The target was diaminohydroxyphosphoribosylaminopyrimidine deaminase from Cytophagales.

Target sequence: MSDELYMRRVLELAERGKDKVAPNPLVGCILVKDDQIIGEGWHQEYGKAHAERNAIDSVKNPELIPGSTAFVNLEPCSHYGKTPPCSDLLVHHRVKRVVISNIDPNPLVDGGGIKKLREAGIEVIVGILKQEGEALNHAFFQHMKQKIGPESIIS

Starting minibinder: WSEEELDREVERYFEQIRKVKSMRELFRLLLRISKSMPYSLFERIADKMERRVENQDLSDDAKEGVLYFLDGSH

Predicted structure:
């Protein structure tokens, strides 16, 4: 099965979070080993586990995760929020290859998730179904470009 | 850290957030805050910020940016 077919499954999973995750983007993830999907997940609700964590937790035999390929529609995070970053999660589980549809539209100065993955020796492919991934998350990409500070000096 | 000390720090952070002008500046500030302390302390700070952000004198875009960062990017 091609990387595009796996990424189509990821986009279908991601869409399941519609209306439940705002202001977060719609994100799906699958793990593939030996041309078989061994785990899958999506970000189901704001404040709940991320797609990557759900996909990893769904794997019945965790010993299959090392050397697997992770497909995720949006670049895994590289910062700490309320939970540890998903790029670190994928490194910890020794994923061999990560296939991404879209880069995070606002990468931080200290590096993005792609940089952390590559520095750990993980192969990273970017841009699979890029246009479809952008369409899925159009509102999120637009939001990330907004001005947020005061427009006047009054306040 | 007592709850009162955390409350004061959270209010200081919101004062800094009110001064930023872009999503990029917001995320740089929040990242700097998260790296300035042990994760266990940041987790407590983040929880308080998440619960309070709706009541802050911030634009809707700023509130959403804070919520997005605190839940972790994807």

All structures and outcomes described here were computed, and none was measured in an experiment.

## Variant 1

Glu43→Arg + Glu64→Leu + Phe69→Leu + Asp71→Leu reduced predicted binding, so the starting design remained the parent sequence. Asp71, in the binder's fourth helix, had hydrogen-bonded to target Asn24 and the Gly47 backbone, which a leucine side chain cannot do. That loss may have mattered, but the variant could not be placed reliably on the target, leaving the cause open.

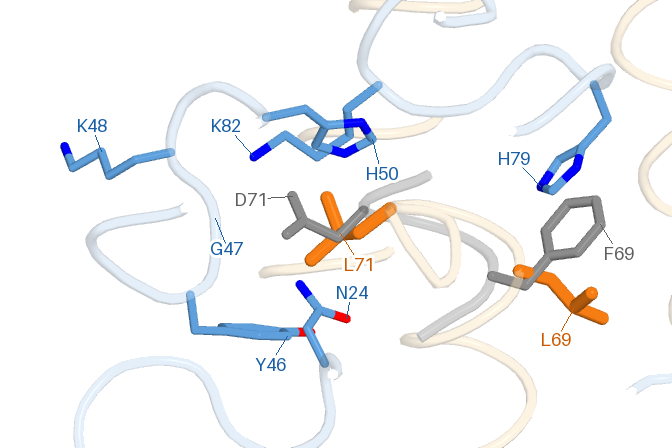
Asp71→Leu and Phe69→Leu near target Asn24, Tyr46 and His79, with old side chains gray, new ones orange and target residues blue. Only one of the repeated predictions is pictured each time, with dashes for its possible hydrogen bonds; the text follows the consensus of the predictions, so the two can differ.

## Variant 2

With Val20→Ile + Lys21→Leu + Met23→Gln, predicted binding was essentially unchanged, and the edits were dropped. Ile20 lost a backbone hydrogen bond to target Gly149, while Leu21 added contact with target Pro150. Gln23 lay against target His143, Met144 and Ile148 just as methionine had, suggesting that a flexible polar chain of similar length could fill that space.

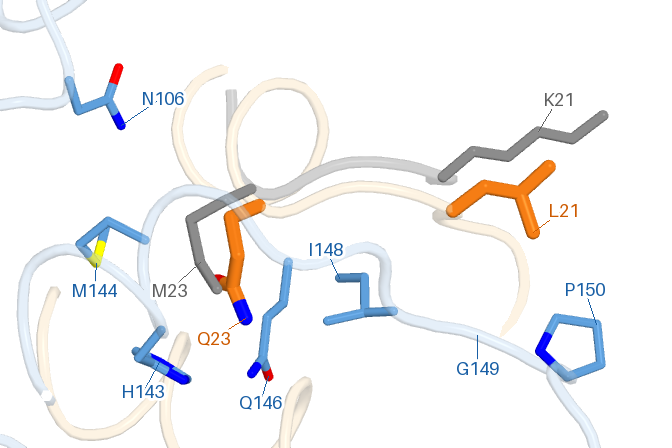
Met23→Gln and Lys21→Leu beside target His143, Met144, Ile148 and Pro150.

## Variant 3

Glu50→Asp + Ser73→Pro + His74→Asn improved predicted binding and became the parent sequence. At the binder's tip, Asn74 kept histidine's backbone bond to target Cys77 and added hydrogen bonds to target Glu52 and the backbone of target Leu74 and Glu75. A small amide that both donates and accepts suits such polar surroundings.

Pro73 rested against target Pro25 and Phe140, where serine had made little contact with anything. In the third helix, the shorter Asp50 kept the salt bridge to target Lys82 but lost target Tyr46. The tail therefore seemed the likelier source of the gain, though no edit was tested alone.

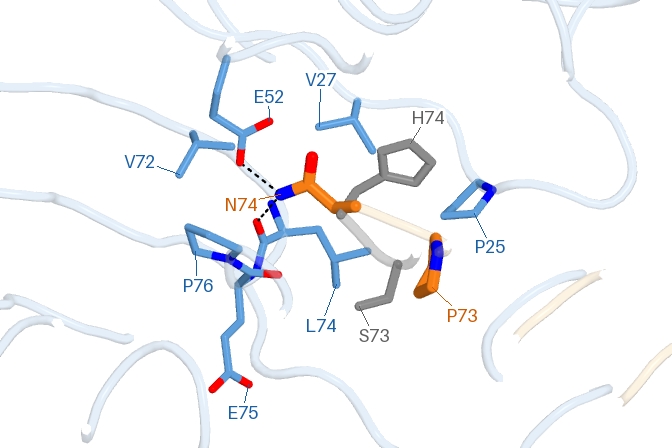
His74→Asn and Ser73→Pro among target Pro25, Val27, Glu52 and Leu74.

## Variant 4

Computed binding went down with Asp61→Ser + Phe69→His + Gly72→Ala + Pro73→Arg, which was discarded. No dependable model of the complex emerged, so only the old contacts offered clues. Serine could not reproduce Asp61's salt bridge to target Lys147, and arginine put a long, charged chain where proline had met the nonpolar target residues Pro25 and Phe140.

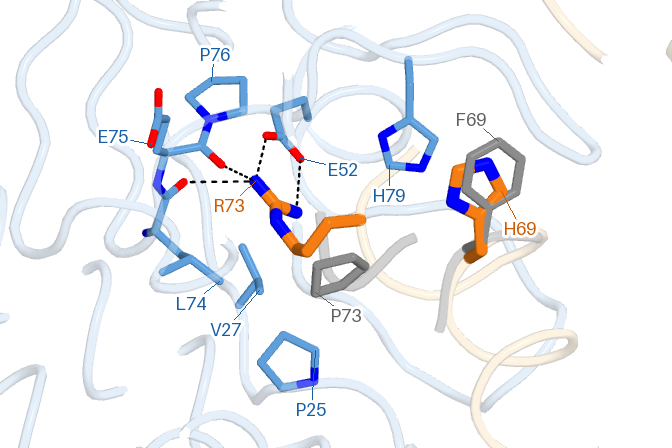
Pro73→Arg and Phe69→His with target Pro25, Glu52 and His79.

## Variant 5

Phe27→His + Ala62→Phe + Leu70→Met was predicted to bind far worse and was set aside. Phe27, in the second helix, had leaned on target Asn106 and Leu108, and histidine offered a smaller, more polar ring. Position 62 gained bulk where there had been no lasting target contact. Either could have hurt, but the new arrangement was too uncertain to tell.

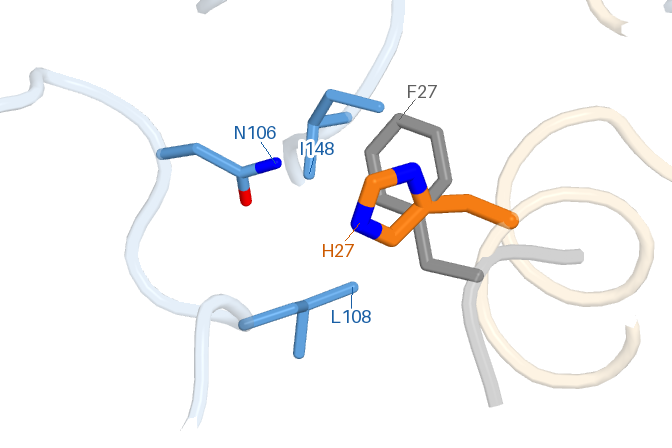
Phe27→His near target Asn106, Leu108 and Ile148.

## Variant 6

Predicted affinity was much higher with Tyr39→Gly + Glu43→Met, and both edits entered the parent sequence. Tyr39 had covered target Tyr80, Thr83 and Pro84 and hydrogen-bonded to that loop's backbone. Glycine gave up nearly all of this.

One turn along the third helix, however, Met43 spread across target Tyr80, Lys82, Thr83 and Pro84, whereas glutamate had only grazed Lys82. Binder Phe42 and Ala46 also gained contacts with target Tyr80 and Gly81, respectively. Removing the bulky ring while supplying a flexible hydrophobic chain may have let the helix fit the loop more closely, so the credit belonged to the pair.

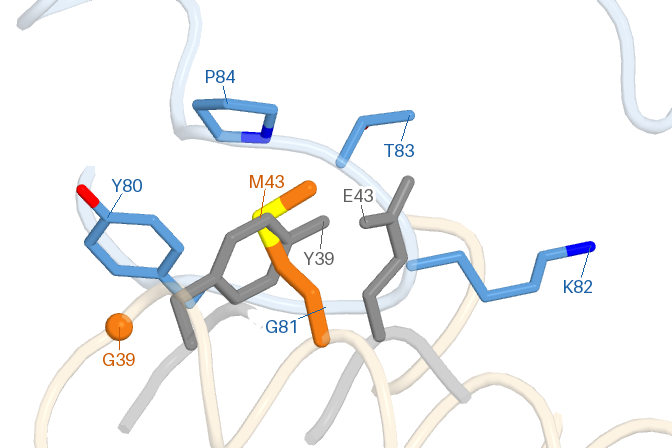
Tyr39→Gly and Glu43→Met against the target loop from Tyr80 to Pro84.

## Variant 7

Asp47→Glu + Phe69→Val + Asp71→Asn left predicted binding about level, and the parent sequence stayed. Asn71 traded a salt bridge to target Lys82 and a hydrogen bond to target Asn24 for hydrogen bonds to target Tyr46 and Lys82. Val69 kept the backbone bond to target His79 without the ring's packing, and position 47 remained peripheral. Gains and losses may have cancelled.

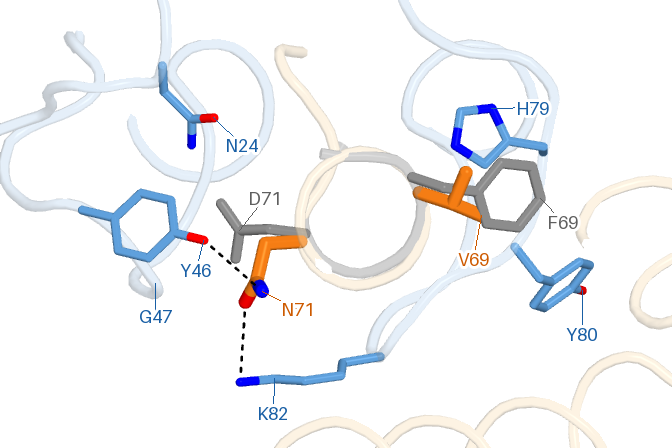
Asp71→Asn and Phe69→Val beside target Asn24, Tyr46, His79 and Lys82.

## Variant 8

Met43→Arg + Asp71→Ile lowered predicted affinity and was not kept. Arg43 still reached target Tyr80 and Pro84 and bonded to the Lys82 backbone, but covered less of the loop. Ile71 stayed against target Tyr46 while losing aspartate's polar interactions. Adding a positive charge and removing a negative one near target Lys82 may also have been unfavorable.

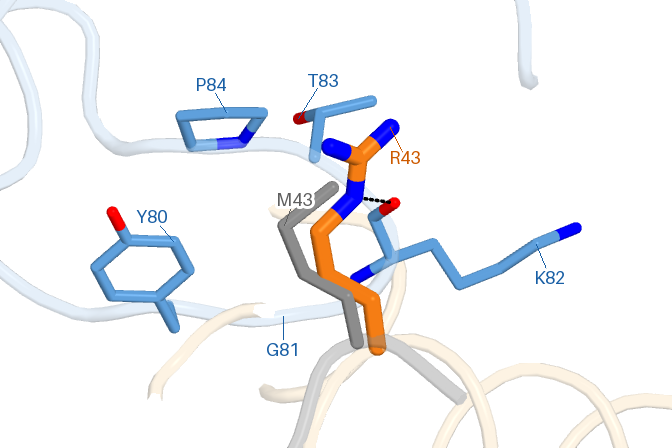
Met43→Arg at target Tyr80, Lys82, Thr83 and Pro84.

## Variant 9

Computed binding fell sharply with Met23→Tyr + Phe27→Met + Met43→Arg + Asn74→Phe, and none was retained. Phe74 lay against target Leu74, Glu75 and Pro76 but made none of asparagine's hydrogen bonds. Met27 touched target Leu108 in place of Asn106, Met144 and Ile148, and Arg43 again covered less than methionine. These losses plausibly added up, despite Tyr23 reaching target Met144.

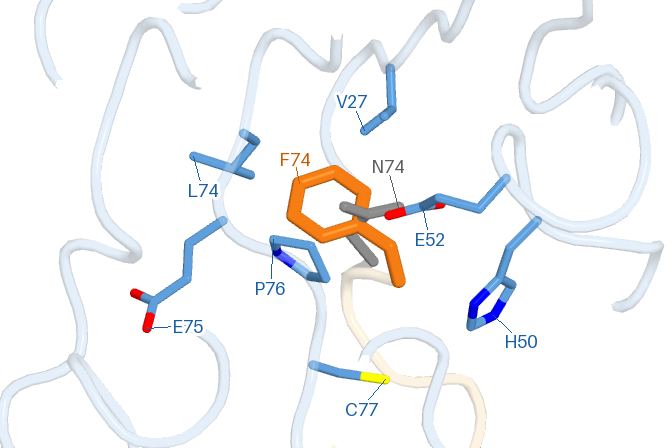
Asn74→Phe among target Glu52, Leu74, Glu75 and Pro76.

## Variant 10

Glu64→Tyr + Leu67→Ile + Tyr68→Ile + Asn74→Leu was predicted to bind about as well as the parent sequence, which stayed in place. The binder's new Leu74 lost the tip's hydrogen bonds, and positions 64 and 68 lost theirs to target His143 and Asp104. Meanwhile Tyr64, Ile67 and Ile68 all gathered around target Pro23. This added nonpolar packing along the fourth helix may have offset the polar losses.

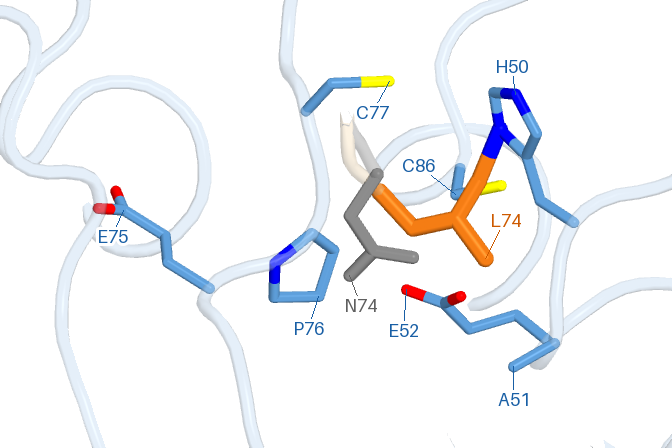
Asn74→Leu near target His50, Glu52, Glu75 and Cys77.

## Variant 11

Phe27→Met + Asn74→Phe reduced predicted binding and was dropped. Met27 again reached only target Leu108, while Phe74 met target Pro76 and Cys77 without the amide's hydrogen bonds. The decline was milder than in variant 9, suggesting that the additional edits there, at binder positions 23 and 43, had together carried a further cost.

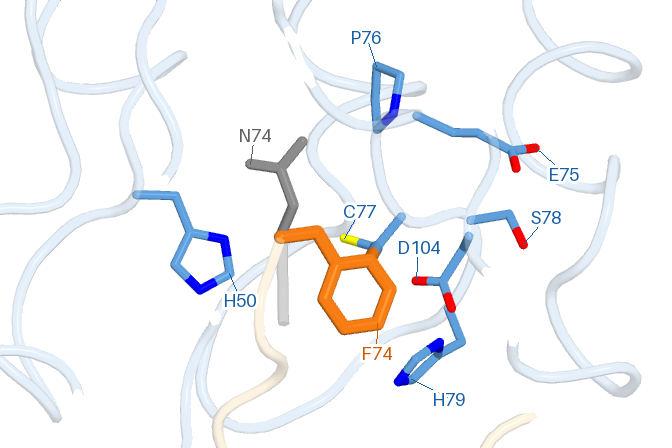
Asn74→Phe beside target His50, Pro76 and Cys77.

## Variant 12

With Ala46→Leu + Asp50→Glu + Leu70→Trp, predicted affinity was lower, so the parent sequence stood. Leu46 lost contact with target Lys82, and Glu50 lost the salt bridge to it, while Trp70 settled against that lysine. Glutamate had formed this bridge in the starting design, so crowding by the larger neighbors seemed a likelier explanation than its length alone.

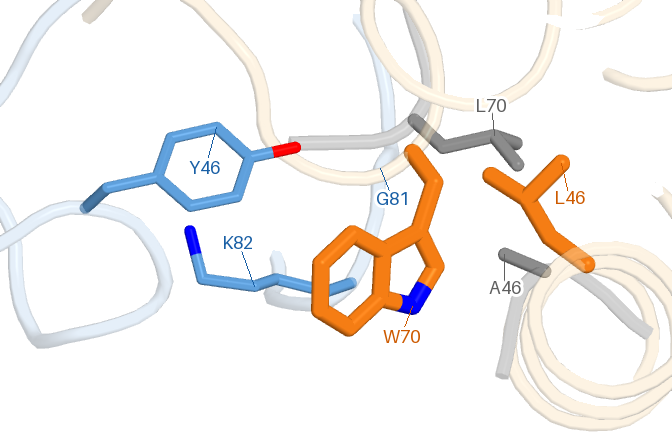
Leu70→Trp and Ala46→Leu around target Tyr46, Gly81 and Lys82.

## Variant 13

Met23→Phe + Leu31→Met + Phe42→Leu + Asp71→Ser sent computed binding down steeply and was discarded. Ser71 preserved the hydrogen bond to target Asn24 but no longer engaged target Lys82. Leu42 lost target Gly81, and both Phe23 and Phe27 lacked the earlier contact with target Ile148, while Met31 still touched target His79. Weakening several patches at once may explain the size of the drop.

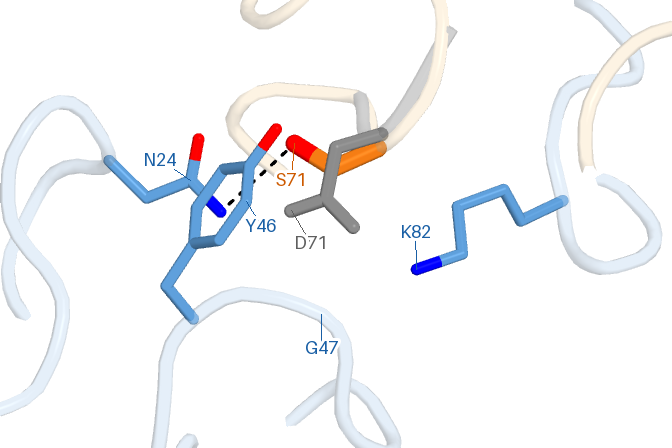
Asp71→Ser with target Asn24, Tyr46 and Lys82.

## Variant 14

Tyr68→Ala + Phe69→Gln was predicted to bind worse and was not carried forward. Tyr68 had hydrogen-bonded to target Asp104 and set its ring against target Phe140 and Met144, all beyond alanine's reach. Gln69 only brushed target His79, which phenylalanine had held through packing and a backbone bond. The aromatic pair appeared to help seat the fourth helix.

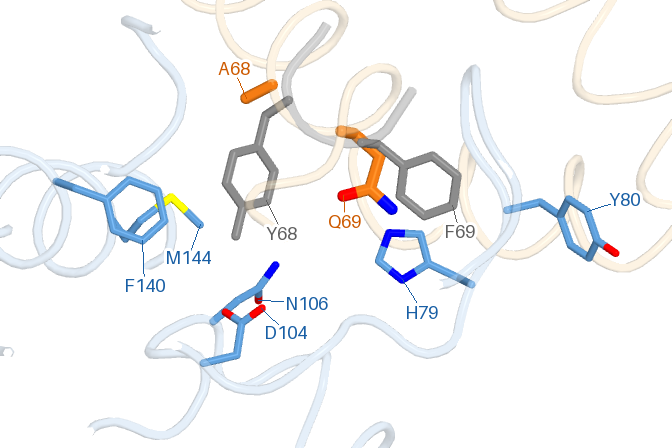
Tyr68→Ala and Phe69→Gln near target His79, Asp104, Phe140 and Met144.

## Variant 15

Computed binding went up with Val20→Thr + Asp47→Glu + Leu67→Arg + Asp71→Asn, which became the parent sequence. Asn71 again hydrogen-bonded to target Tyr46 and Lys82, while the other edited positions had scant contact before or after. Elsewhere, binder Arg24 gained a backbone bond to target Pro150 and a salt bridge to target Glu151, although binder Asp61 lost its bridge to target Lys147.

Variant 7 had shared Glu47 and Asn71 without improving. The difference could have come from Thr20, Arg67 or keeping Phe69, and the contacts did not settle which.

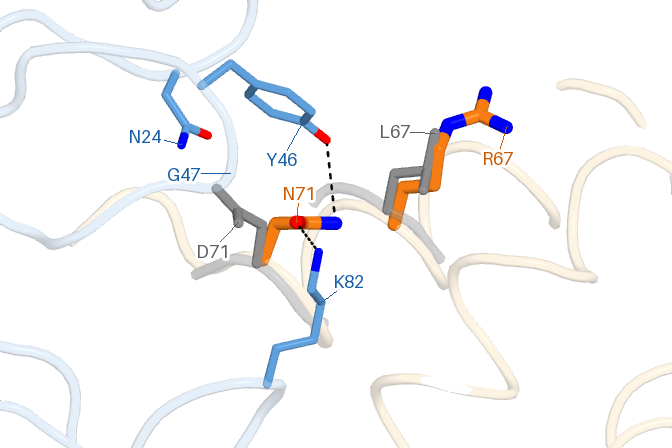
Asp71→Asn and Leu67→Arg beside target Asn24, Tyr46 and Lys82.

## Variant 16

Ser40→Trp + Met43→Lys + Leu70→Asp + Pro73→Tyr greatly reduced predicted binding and was rejected. Lys43 touched only target Lys82, giving up methionine's hold on target Tyr80, Thr83 and Pro84, a plausible source of the damage. Trp40 found no stable partner, and Asp70 kept its backbone bond to target Lys82. Tyr73 reached more of the target than proline had, but neighboring Gly72 lost its bond to target Asn24.

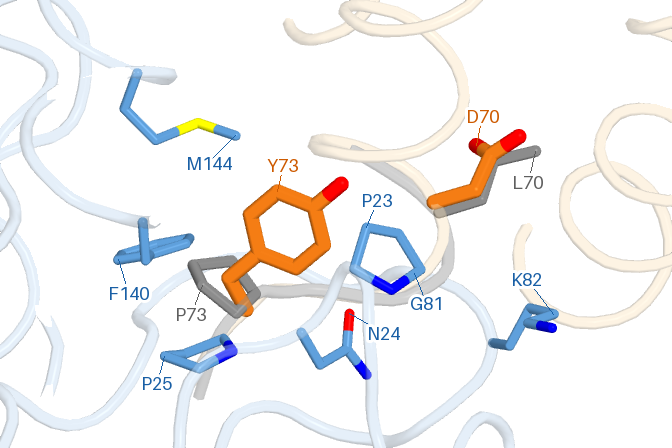
Pro73→Tyr and Leu70→Asp among target Asn24, Pro25, Lys82 and Phe140.

## Variant 17

Predicted affinity was lower for Met23→Ala + Glu25→Ala + Leu26→Ala + Phe69→His, leaving the parent sequence as it was. Met23 had contacted target Ile148, Pro150 and Ser152, whereas alanine met only target Lys147. Ala26 lost target Ile154, position 25 stayed off the interface, and binder Arg24 lost its bonds to target Pro150 and Glu151. Trimming the helix probably loosened the target's tail, though His69 also lost the backbone bond to target His79.

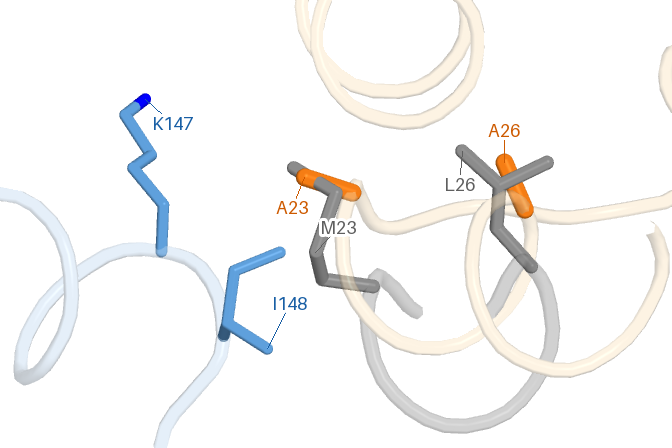
Met23→Ala and Leu26→Ala near target Lys147 and Ile148, with the old binder overlaid on the new pose.

## Variant 18

Met23→Val + Phe69→Val reduced predicted binding and was dropped. Like alanine, Val23 touched only target Lys147, and binder Arg24 again lost its bonds to target Pro150 and Glu151. Val69 retained just the backbone bond to target His79. Because Val69 had been tolerated in variant 7, albeit alongside other edits, the shorter side chain at 23 was the stronger suspect.

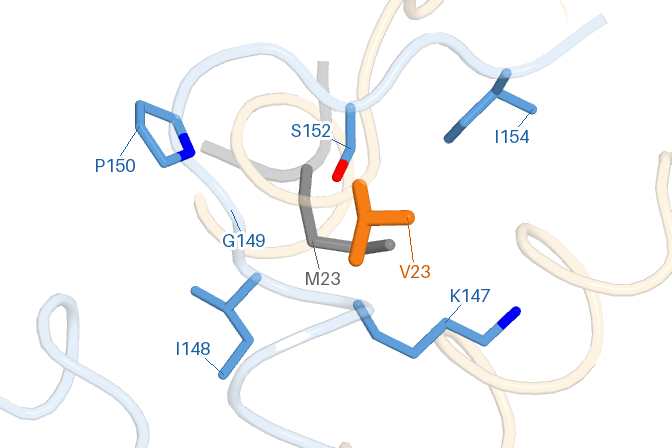
Met23→Val beside target Lys147, Ile148, Pro150 and Ser152.

## The resulting design

The best design was variant 15, which also carried the edits from variants 3 and 6 and was predicted to bind far better than the start.

Final sequence: WSEEELDREVERYFEQIRKTKSMRELFRLLLRISKSMPGSLFMRIAEKMDRRVENQDLSDDAKEGVRYFLNGPN

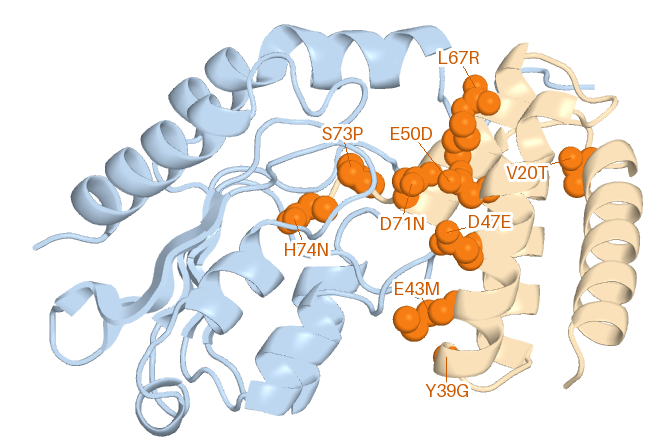
The final complex, with the target pale blue, the binder pale orange and side chains changed from the start as orange spheres.

The predictions favored a close hydrophobic fit against the target loop from Tyr80 to Pro84, using binder Met43 paired with Gly39, plus Phe42 and a small Ala46. Asp50 supplied a salt bridge to target Lys82. Toward the binder's end, they favored aromatic Tyr68 and Phe69, an asparagine or aspartate at 71 that reached target Lys82, Pro73 against target Pro25 and Phe140, and Asn74 bonding to target Glu52 and nearby backbone. In the second helix, they favored a long, flexible Met23 and neighboring Arg24 along the target's tail, with Phe27 against target Asn106 and Leu108.

Since edits always came in groups, single-position preferences remained inferences. The predictions argued against positive charge at binder position 43, short side chains at 23, replacing Phe27, added bulk at 46 and 70, nonpolar residues or serine at 71, and giving up the contacts of Tyr68 or Asn74 without new packing to compensate.